Mutations in a minibinder against a DUF1330 protein

The target was a DUF1330 domain-containing protein from Actinomycetes.

Target sequence: MTGYAIAHLTDVRIGPEVLEYITRIESTFEPFGGRWVVHGQAHDVLEGELLGDLVIIGFPSADLAHEWYASPAYREILPLRTAHSRATTVVVAGVPEGYRAQQTADKLT

Starting binder sequence: SAEEEKRRREKRELREFLKRVPRLYAEVDAESGERMAELLREAREELREGYEYFRRRGFRDAANIVDVLIGHAENSLRKLRVEAERRAAQ

Predicted complex (target, then binder):
Amino acid sequence: MTGYAIAHLTDVRIGPEVLEYITRIESTFEPFGGRWVVHGQAHDVLEGELLGDLVIIGFPSADLAHEWYASPAYREILPLRTAHSRATTVVVAGVPEGYRAQQTADKLT
Amino acid sequence: SAEEEKRRREKRELREFLKRVPRLYAEVDAESGERMAELLREAREELREGYEYFRRRGFRDAANIVDVLIGHAENSLRKLRVEAERRAAQ
Repeated sequence: MTGYAIAHLTDVRIGPEVLEYITRIESTFEPFGGRWVVHGQAHDVLEGELLGDLVIIGFPSADLAHEWYASPAYREILPLRTAHSRATTVVVAGVPEGYRAQQTADKLT
Repeated sequence: SAEEEKRRREKRELREFLKRVPRLYAEVDAESGERMAELLREAREELREGYEYFRRRGFRDAANIVDVLIGHAENSLRKLRVEAERRAAQ
């Protein structure tokens, strides 16, 4: 199962440290199989509010996402972002390949 | 090799471009409301020019970094628009 690290960032102050973080973060997650899914692309709000920026990094598993987040390489650069932003960051496991919610509902009946 | 030299040039040129960005945002962050929105639109235009420059040179990694900053500027402009709409609805 894939895993995702997802961050919603608000109050980002663009400056030298945030720019350094942006240029270095990819090298911290590549050893864990991380890849960009969303890197702050503008998003359209269809309902409710999601002000700020959205980041999604995909990993081969949620365990690898956790290992990346705790890694010495990532922890070294993390303050460059957290000193200049507010963030909610989560890890979530994706569904298995071929997953269908209807299959799950059928089993319950 | 030629590929290594191109990557070295790309990193150098990106670094030089990024040195200008904190000044743009310092000016933005010192303002609010419509003045902040004006400055954000000006910053976005400069970022778009940099993006096109790197894209035309085949500097894809540099272009991708600048694209992140464009997205942030666009999300920031959306935030200001939402806030203005809320105030008008009070």

All structures and outcomes here were computed predictions, and none was confirmed by experiment.

Step 1. We began with lysine in place of Asp29, in the binder's first helix, and leucine in place of Val68, in its third. Asp29 had grazed the target's Arg13, while Val68 had rested against its His39. With this pair, the binder ended up with weaker predicted binding, so we kept the starting sequence as our working design. Lys29 hydrogen-bonded to the target backbone at Ile14, and Leu68 reached Ile22 as well as His39. Those added contacts did not explain the loss.

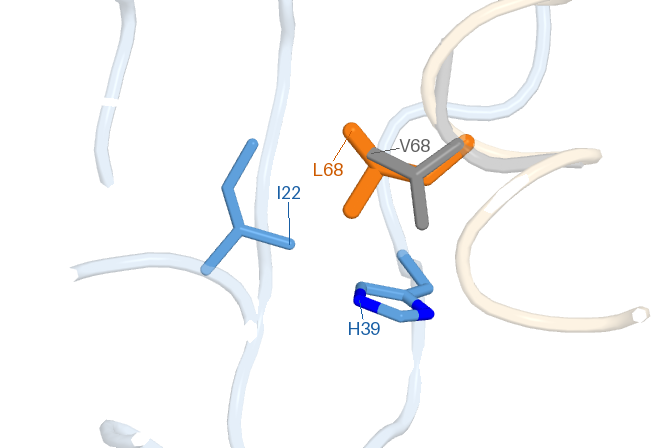
Leucine in place of binder Val68 beside target Ile22 and His39, with the old side chain gray, the new one orange and target residues blue. The close-ups each come from a single predicted structure, whose polar contacts are dashed; only those that persist from model to model count as bonds in the text.

Step 2. Next came threonine in place of Lys79, a third-helix residue that had formed a salt bridge with the target's Asp11 and leaned on its Leu51. According to the structural model, this increased binding, and it entered the working design. Thr79 only brushed the target's Leu51 and Gly52. The salt bridge was evidently dispensable, and perhaps a short, uncharged side chain sat more easily beside this loop.

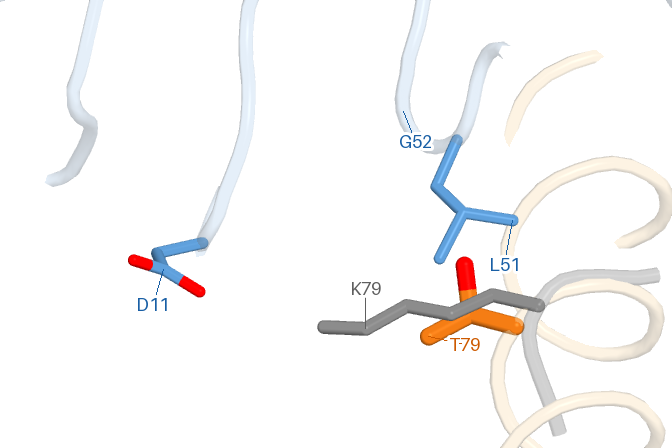
Threonine in place of binder Lys79, with target Asp11, Leu51 and Gly52.

Step 3. We then had phenylalanine in place of Tyr25, in the first helix, and methionine in place of Ile65, in the third. Tyr25 had lain against the target's Ile14, and Ile65 against its Ile22 and Thr23. Introduced into the working design, the pair produced no net change in predicted binding and was set aside. Both new residues kept the same partners, and the binder's Leu69 also reached Ile14. Presumably these hydrophobic replacements did much the same job as the originals.

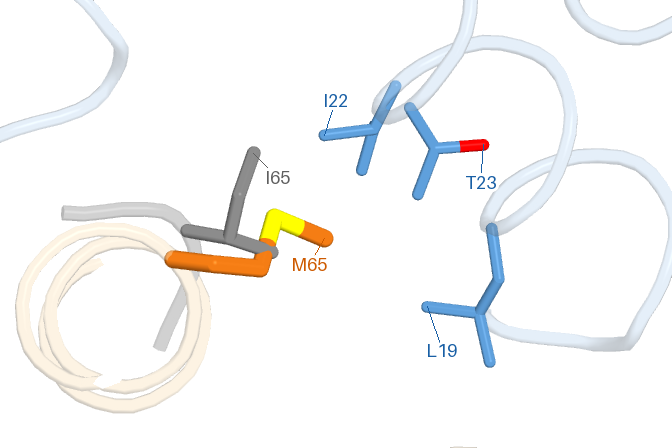
Methionine in place of binder Ile65, with target Leu19, Ile22 and Thr23.

Step 4. This step put isoleucine in place of Leu18, a first-helix residue touching the target's Leu19, and aspartate in place of Glu74, a third-helix residue touching its Ala42. As for these mutations, the binder ended up binding worse in the prediction, and we kept neither. Each new residue held its old partner, so the contacts offered no explanation. Both are less favorable in helices than those they replaced, which may have mattered.

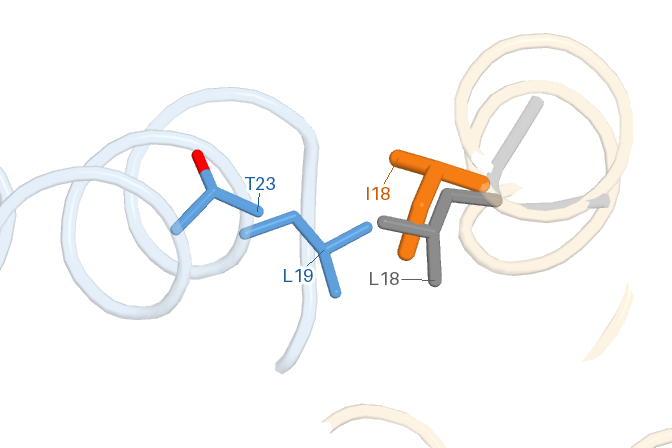
Isoleucine in place of binder Leu18, with target Leu19 and Thr23.

Step 5. Here we had valine in place of Ala73, a third-helix residue with no steady hold on the target. According to the model, this sharply decreased binding, and the alanine stayed. Valine made no steady contact either, but the first helix changed its grip: Val21 lost the target's Leu19, and Pro22 lost its Gly15 and Pro16, while Tyr25 picked up Gly15. The branched side chain probably disturbed how the binder's helices fitted together.

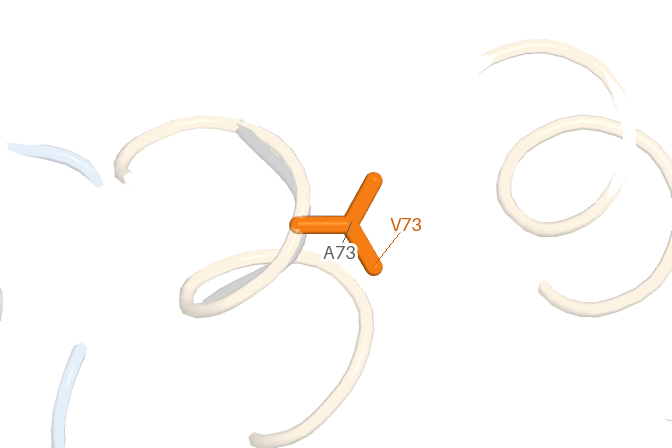
Valine in place of binder Ala73, with no target residue near enough to be drawn.

Step 6. In the third helix came tryptophan in place of Ile65 and isoleucine in place of Gly71. Ile65 had met the target's Ile22 and Thr23, and Gly71 had skimmed its Gly40, Gln41, Ala42 and Asp53. In the working design, the pair produced a large loss in predicted binding and was dropped. The model could no longer place the binder reliably. Both mutations added bulk, so crowding was plausible, though we could not say at which position.

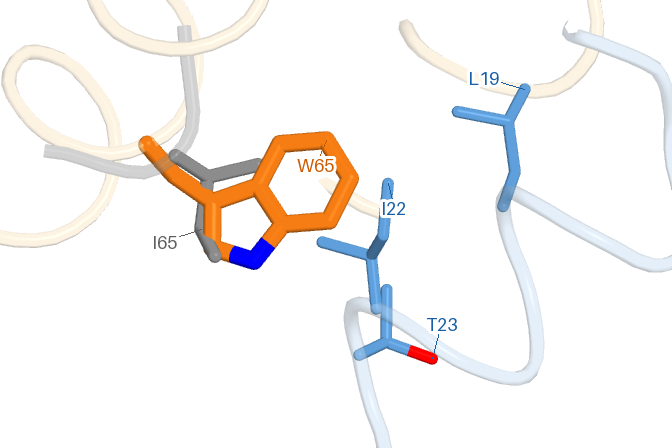
Tryptophan in place of binder Ile65, with target Leu19, Ile22 and Thr23.

Step 7. Back in the first helix, we had methionine in place of Val21, which had touched the target's Leu19. With this mutation, the binder's predicted binding ended up far worse, and we kept the valine. Met21 found no steady partner, and its neighbor Pro22 lost the target's Gly15. The longer, more flexible side chain may have unsettled this part of the helix.

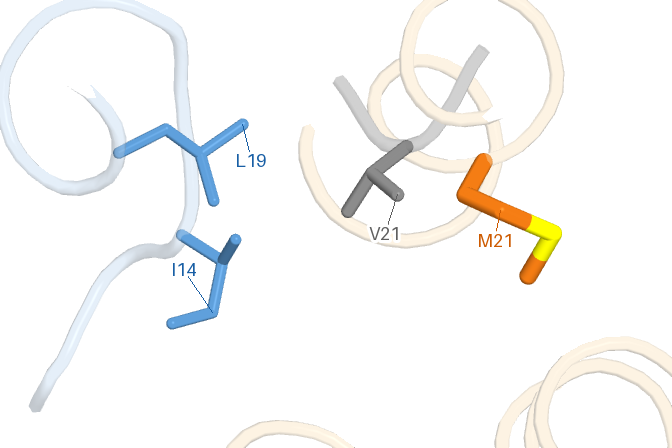
Methionine in place of binder Val21, with target Ile14 and Leu19.

Step 8. Then came tyrosine in place of Asn75 and glutamine in place of Arg86, both in the third helix. Asn75 had touched the target's Gly52 and hydrogen-bonded to its Asp53, and Arg86 had formed a salt bridge with its Glu49. According to the model, the pair greatly decreased binding, so it was discarded. No dependable bound arrangement emerged. Two polar links had been altered at once, and either change could have been responsible.

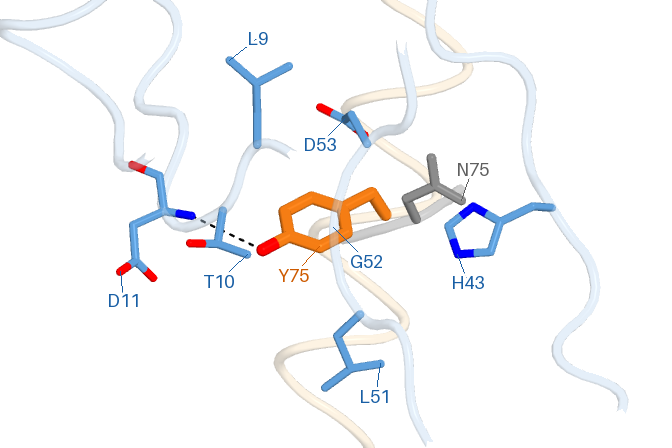
Tyrosine in place of binder Asn75, with nearby target residues including Leu51, Gly52 and Asp53.

Step 9. This step combined alanine in place of Pro22, in the first helix, with aspartate in place of Glu74, in the third. Pro22 had lain against the target's Gly15, Pro16 and Leu19, and Glu74 against its Ala42. Introduced into the working design, they produced a predicted gain in binding, and both were carried forward. Ala22 kept Gly15 and Pro16, Asp74 kept Ala42, and the binder's Asn75 now reached Ala42 too. Meanwhile, the binder's Val21, Ile65 and Arg78 lost the target's Leu19, Ile22 and Val45, respectively. Removing a proline may have eased the helix, but neither mutation was tested alone.

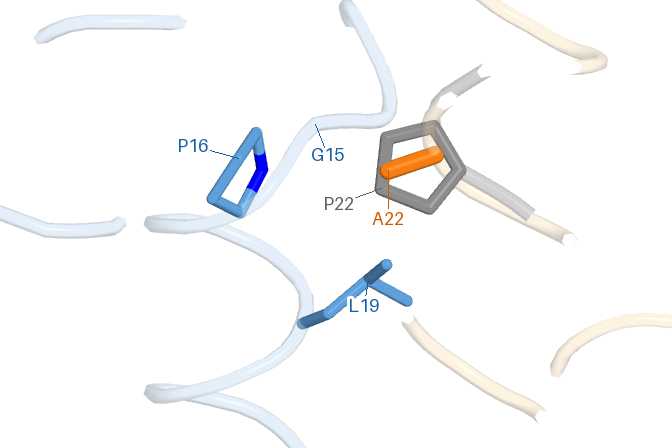
Alanine in place of binder Pro22, with target Gly15, Pro16 and Leu19.

Step 10. Next was proline in place of Leu69, a third-helix residue that had rested on the target's Leu19. As for this mutation, the binder ended up with poorer modelled binding, and the leucine stayed. Pro69 had no steady contact and Asn75 lost the target's Ala42, although Val21 reached its Leu19 and Val68 its Ile22. Proline lacks the backbone hydrogen a helix needs, so it probably strained the helix besides giving up hydrophobic packing.

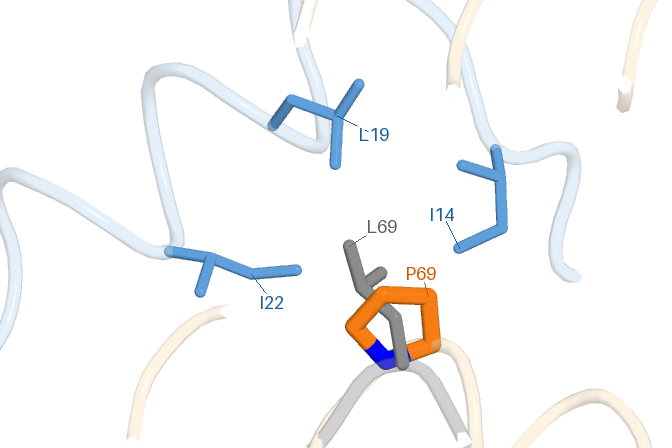
Proline in place of binder Leu69, with target Ile14, Leu19 and Ile22.

Step 11. Along the third helix we had histidine in place of Val68, which had touched the target's His39, and lysine in place of Val82, which had touched its Leu51. According to the model, binding was essentially unaffected, and the working design stood. His68 met Ile22 and His39 and hydrogen-bonded to the His39 backbone, whereas Lys82 only grazed Glu49 and Leu51. A gain at one position may have offset a loss at the other, or both may have mattered little.

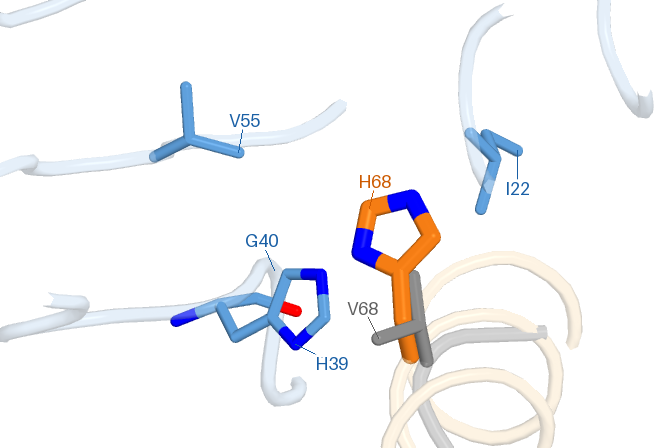
Histidine in place of binder Val68, with target Ile22, His39, Gly40 and Val55.

Step 12. We then had tyrosine in place of Asp29, in the first helix, and alanine in place of Val68, in the third. Asp29 had brushed the target's Arg13 and Ile14, and Val68 had leaned on its His39. Added to the working design, these produced a gain in computed binding, and we kept both. Tyr29 settled against Arg13 and Ile14 and hydrogen-bonded to the Ile14 backbone, while Ala68 retained His39. The binder's Val21 and Ile65 regained the target's Leu19 and Ile22. The ring may have covered the loop better and the alanine allowed a closer fit, but their shares could not be separated.

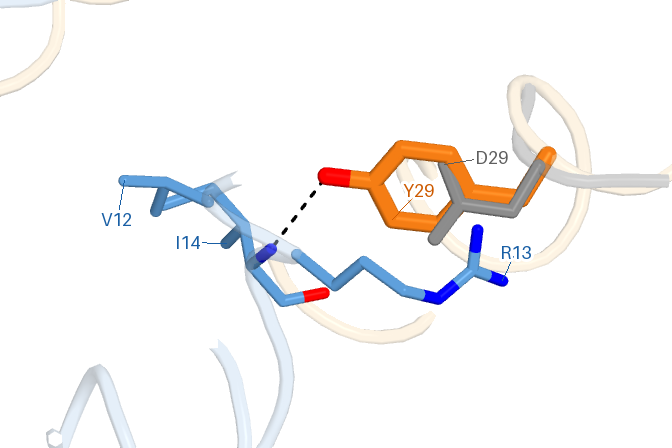
Tyrosine in place of binder Asp29, with target Val12, Arg13 and Ile14.

Step 13. In the third helix came valine in place of Ala68, which had touched the target's His39, and glutamate in place of Thr79, which had skimmed its Leu51 and Gly52. With these two, the binder ended up binding worse in the model, and neither was kept. Val68 held His39, and Glu79 met Leu51 and hydrogen-bonded to the Gly52 backbone. However, the binder's Asp74 lost Ala42, and its Arg78 and Val82 lost Leu51. The larger side chains may have nudged the helix off these loops.

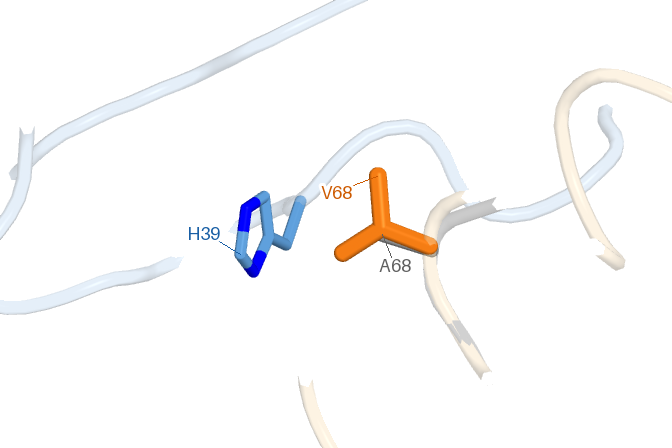
Valine in place of binder Ala68, with target His39.

Step 14. Now we had phenylalanine in place of Tyr25 on its own, where the first helix lay against the target's Ile14. According to the model, this left binding about the same, and we retained tyrosine. Phe25 made the same contact, suggesting that the ring did the packing and the hydroxyl added little.

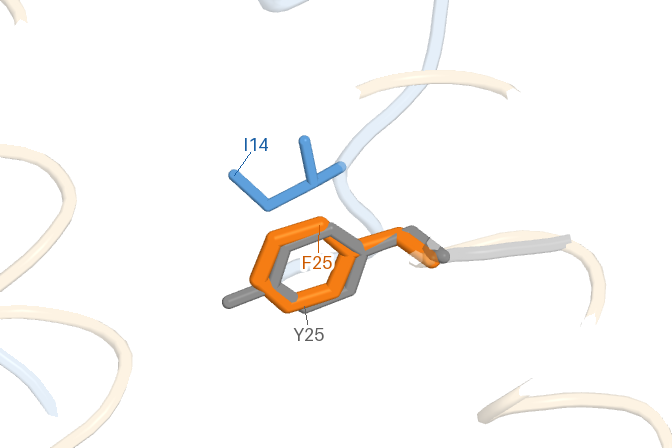
Phenylalanine in place of binder Tyr25, with target Ile14.

Step 15. In the same helix came serine in place of Leu18, which had rested on the target's Leu19. Introduced into the working design, it produced no real change in predicted binding and was not adopted. Ser18 still touched Leu19, and the binder's Tyr29 gained a hydrogen bond to the target backbone at Val12. A large hydrophobic side chain seemed unnecessary here, which left the loss in step 4 unexplained.

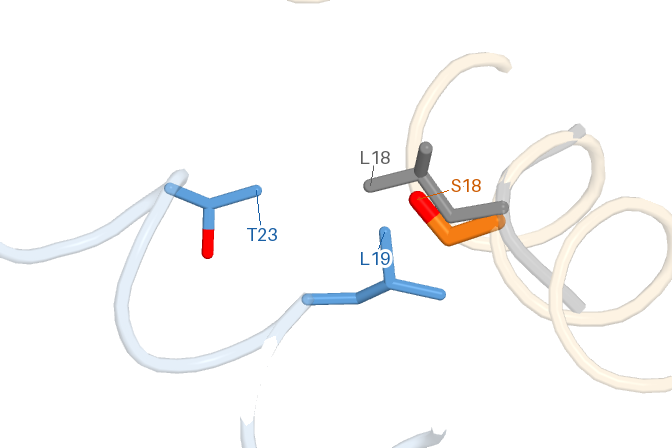
Serine in place of binder Leu18, with target Leu19 and Thr23.

Step 16. Next came asparagine in place of Arg78, in the third helix. The arginine had hydrogen-bonded to the backbone and side chain of the target's His43 and lain against His43, Val45 and Leu51. As for this mutation, the binder ended up with about the same predicted binding, and the arginine stayed. Asn78 merely brushed Leu51. Perhaps the arginine's contacts only just repaid the cost of immobilizing a long, charged side chain.

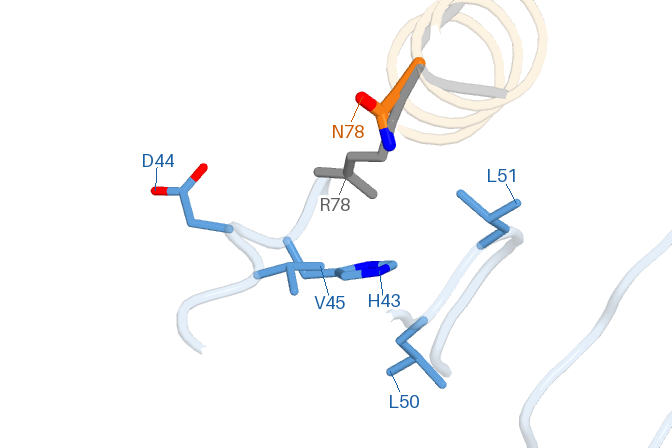
Asparagine in place of binder Arg78, with target residues including His43, Val45 and Leu51.

Step 17. We returned to the first helix with isoleucine in place of Ala22, which had touched the target's Gly15 and Pro16. According to the model, binding was largely unaffected, so we kept the alanine. Ile22 held both partners and added Leu19. Since a larger residue did as well, small size was probably not what mattered here.

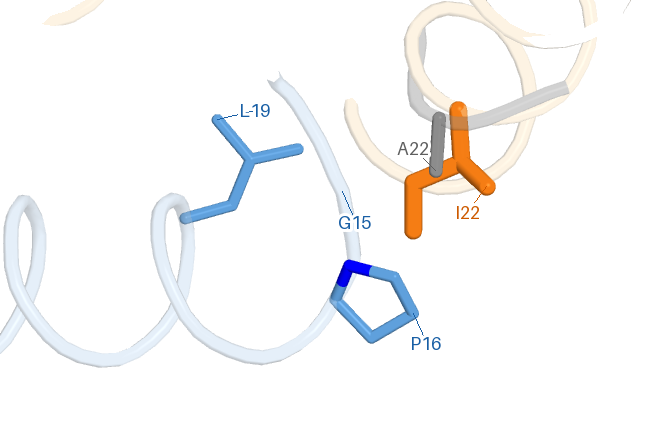
Isoleucine in place of binder Ala22, with target Gly15, Pro16 and Leu19.

Step 18. This step put tyrosine in place of both Asn75 and Arg78, in the third helix. Asn75 had touched the target's Ala42 and Gly52 and hydrogen-bonded to Asp53, while Arg78 had engaged its His43, Val45 and Leu51. In the working design, the pair produced a large predicted loss in binding and was rejected. Tyr75 only grazed Gly52, and Tyr78 kept just Leu51. The binder's Asp74, Val82 and Arg86 lost Ala42, Leu51 and Glu49, respectively, and its Asp61 came near the target's like-charged Glu26. Tyr75 had also featured in step 8, making it the likelier culprit, though it was never tested alone.

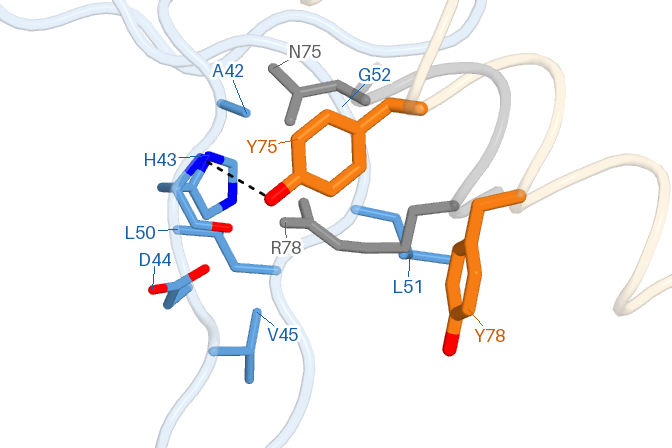
Tyrosines in place of binder Asn75 and Arg78, with target residues including Ala42, His43, Val45, Leu51 and Gly52.

The best design was therefore the one from step 12, predicted to bind far better than the start. It carried Ala22, Tyr29, Ala68, Asp74 and Thr79, and its interface was modelled with confidence.

Final binder sequence: SAEEEKRRREKRELREFLKRVARLYAEVYAESGERMAELLREAREELREGYEYFRRRGFRDAANIVDALIGHADNSLRTLRVEAERRAAQ

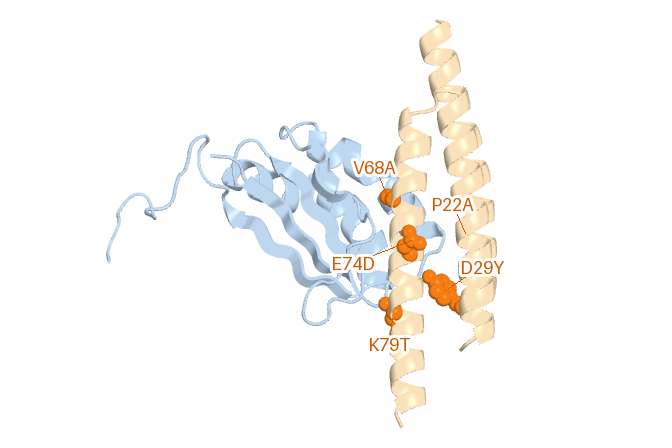
The final complex, with the target pale blue, the binder pale orange and side chains that differ from the start as orange spheres.

So what did this target want? The predictions favored hydrophobic cover for its Ile14, Leu19 and Ile22, supplied by the binder's Val21, an aromatic ring at 25, Ile65 and Leu69. Alanine or isoleucine served at binder position 22, and the best design paired a tyrosine at 29, against the target's Arg13 and Ile14, with a small residue at 68, against its His39.

They also favored keeping the polar center, where the binder's His72, which was never varied, and Asn75 hydrogen-bonded to the target's Asp53. Further along the helix, a short, uncharged residue was preferred at 79, with Val82 on the target's Leu51 and Arg86 paired with its Glu49. Binder positions 18 and 78 each tolerated a smaller polar residue.

Finally, the predictions argued against proline at binder position 69, methionine at 21 and valine at 73, and against the bulky pairs that included Trp65 or Tyr75. Extra contacts alone were a poor guide, and the favored designs appeared to be those that let both helices sit comfortably on the target.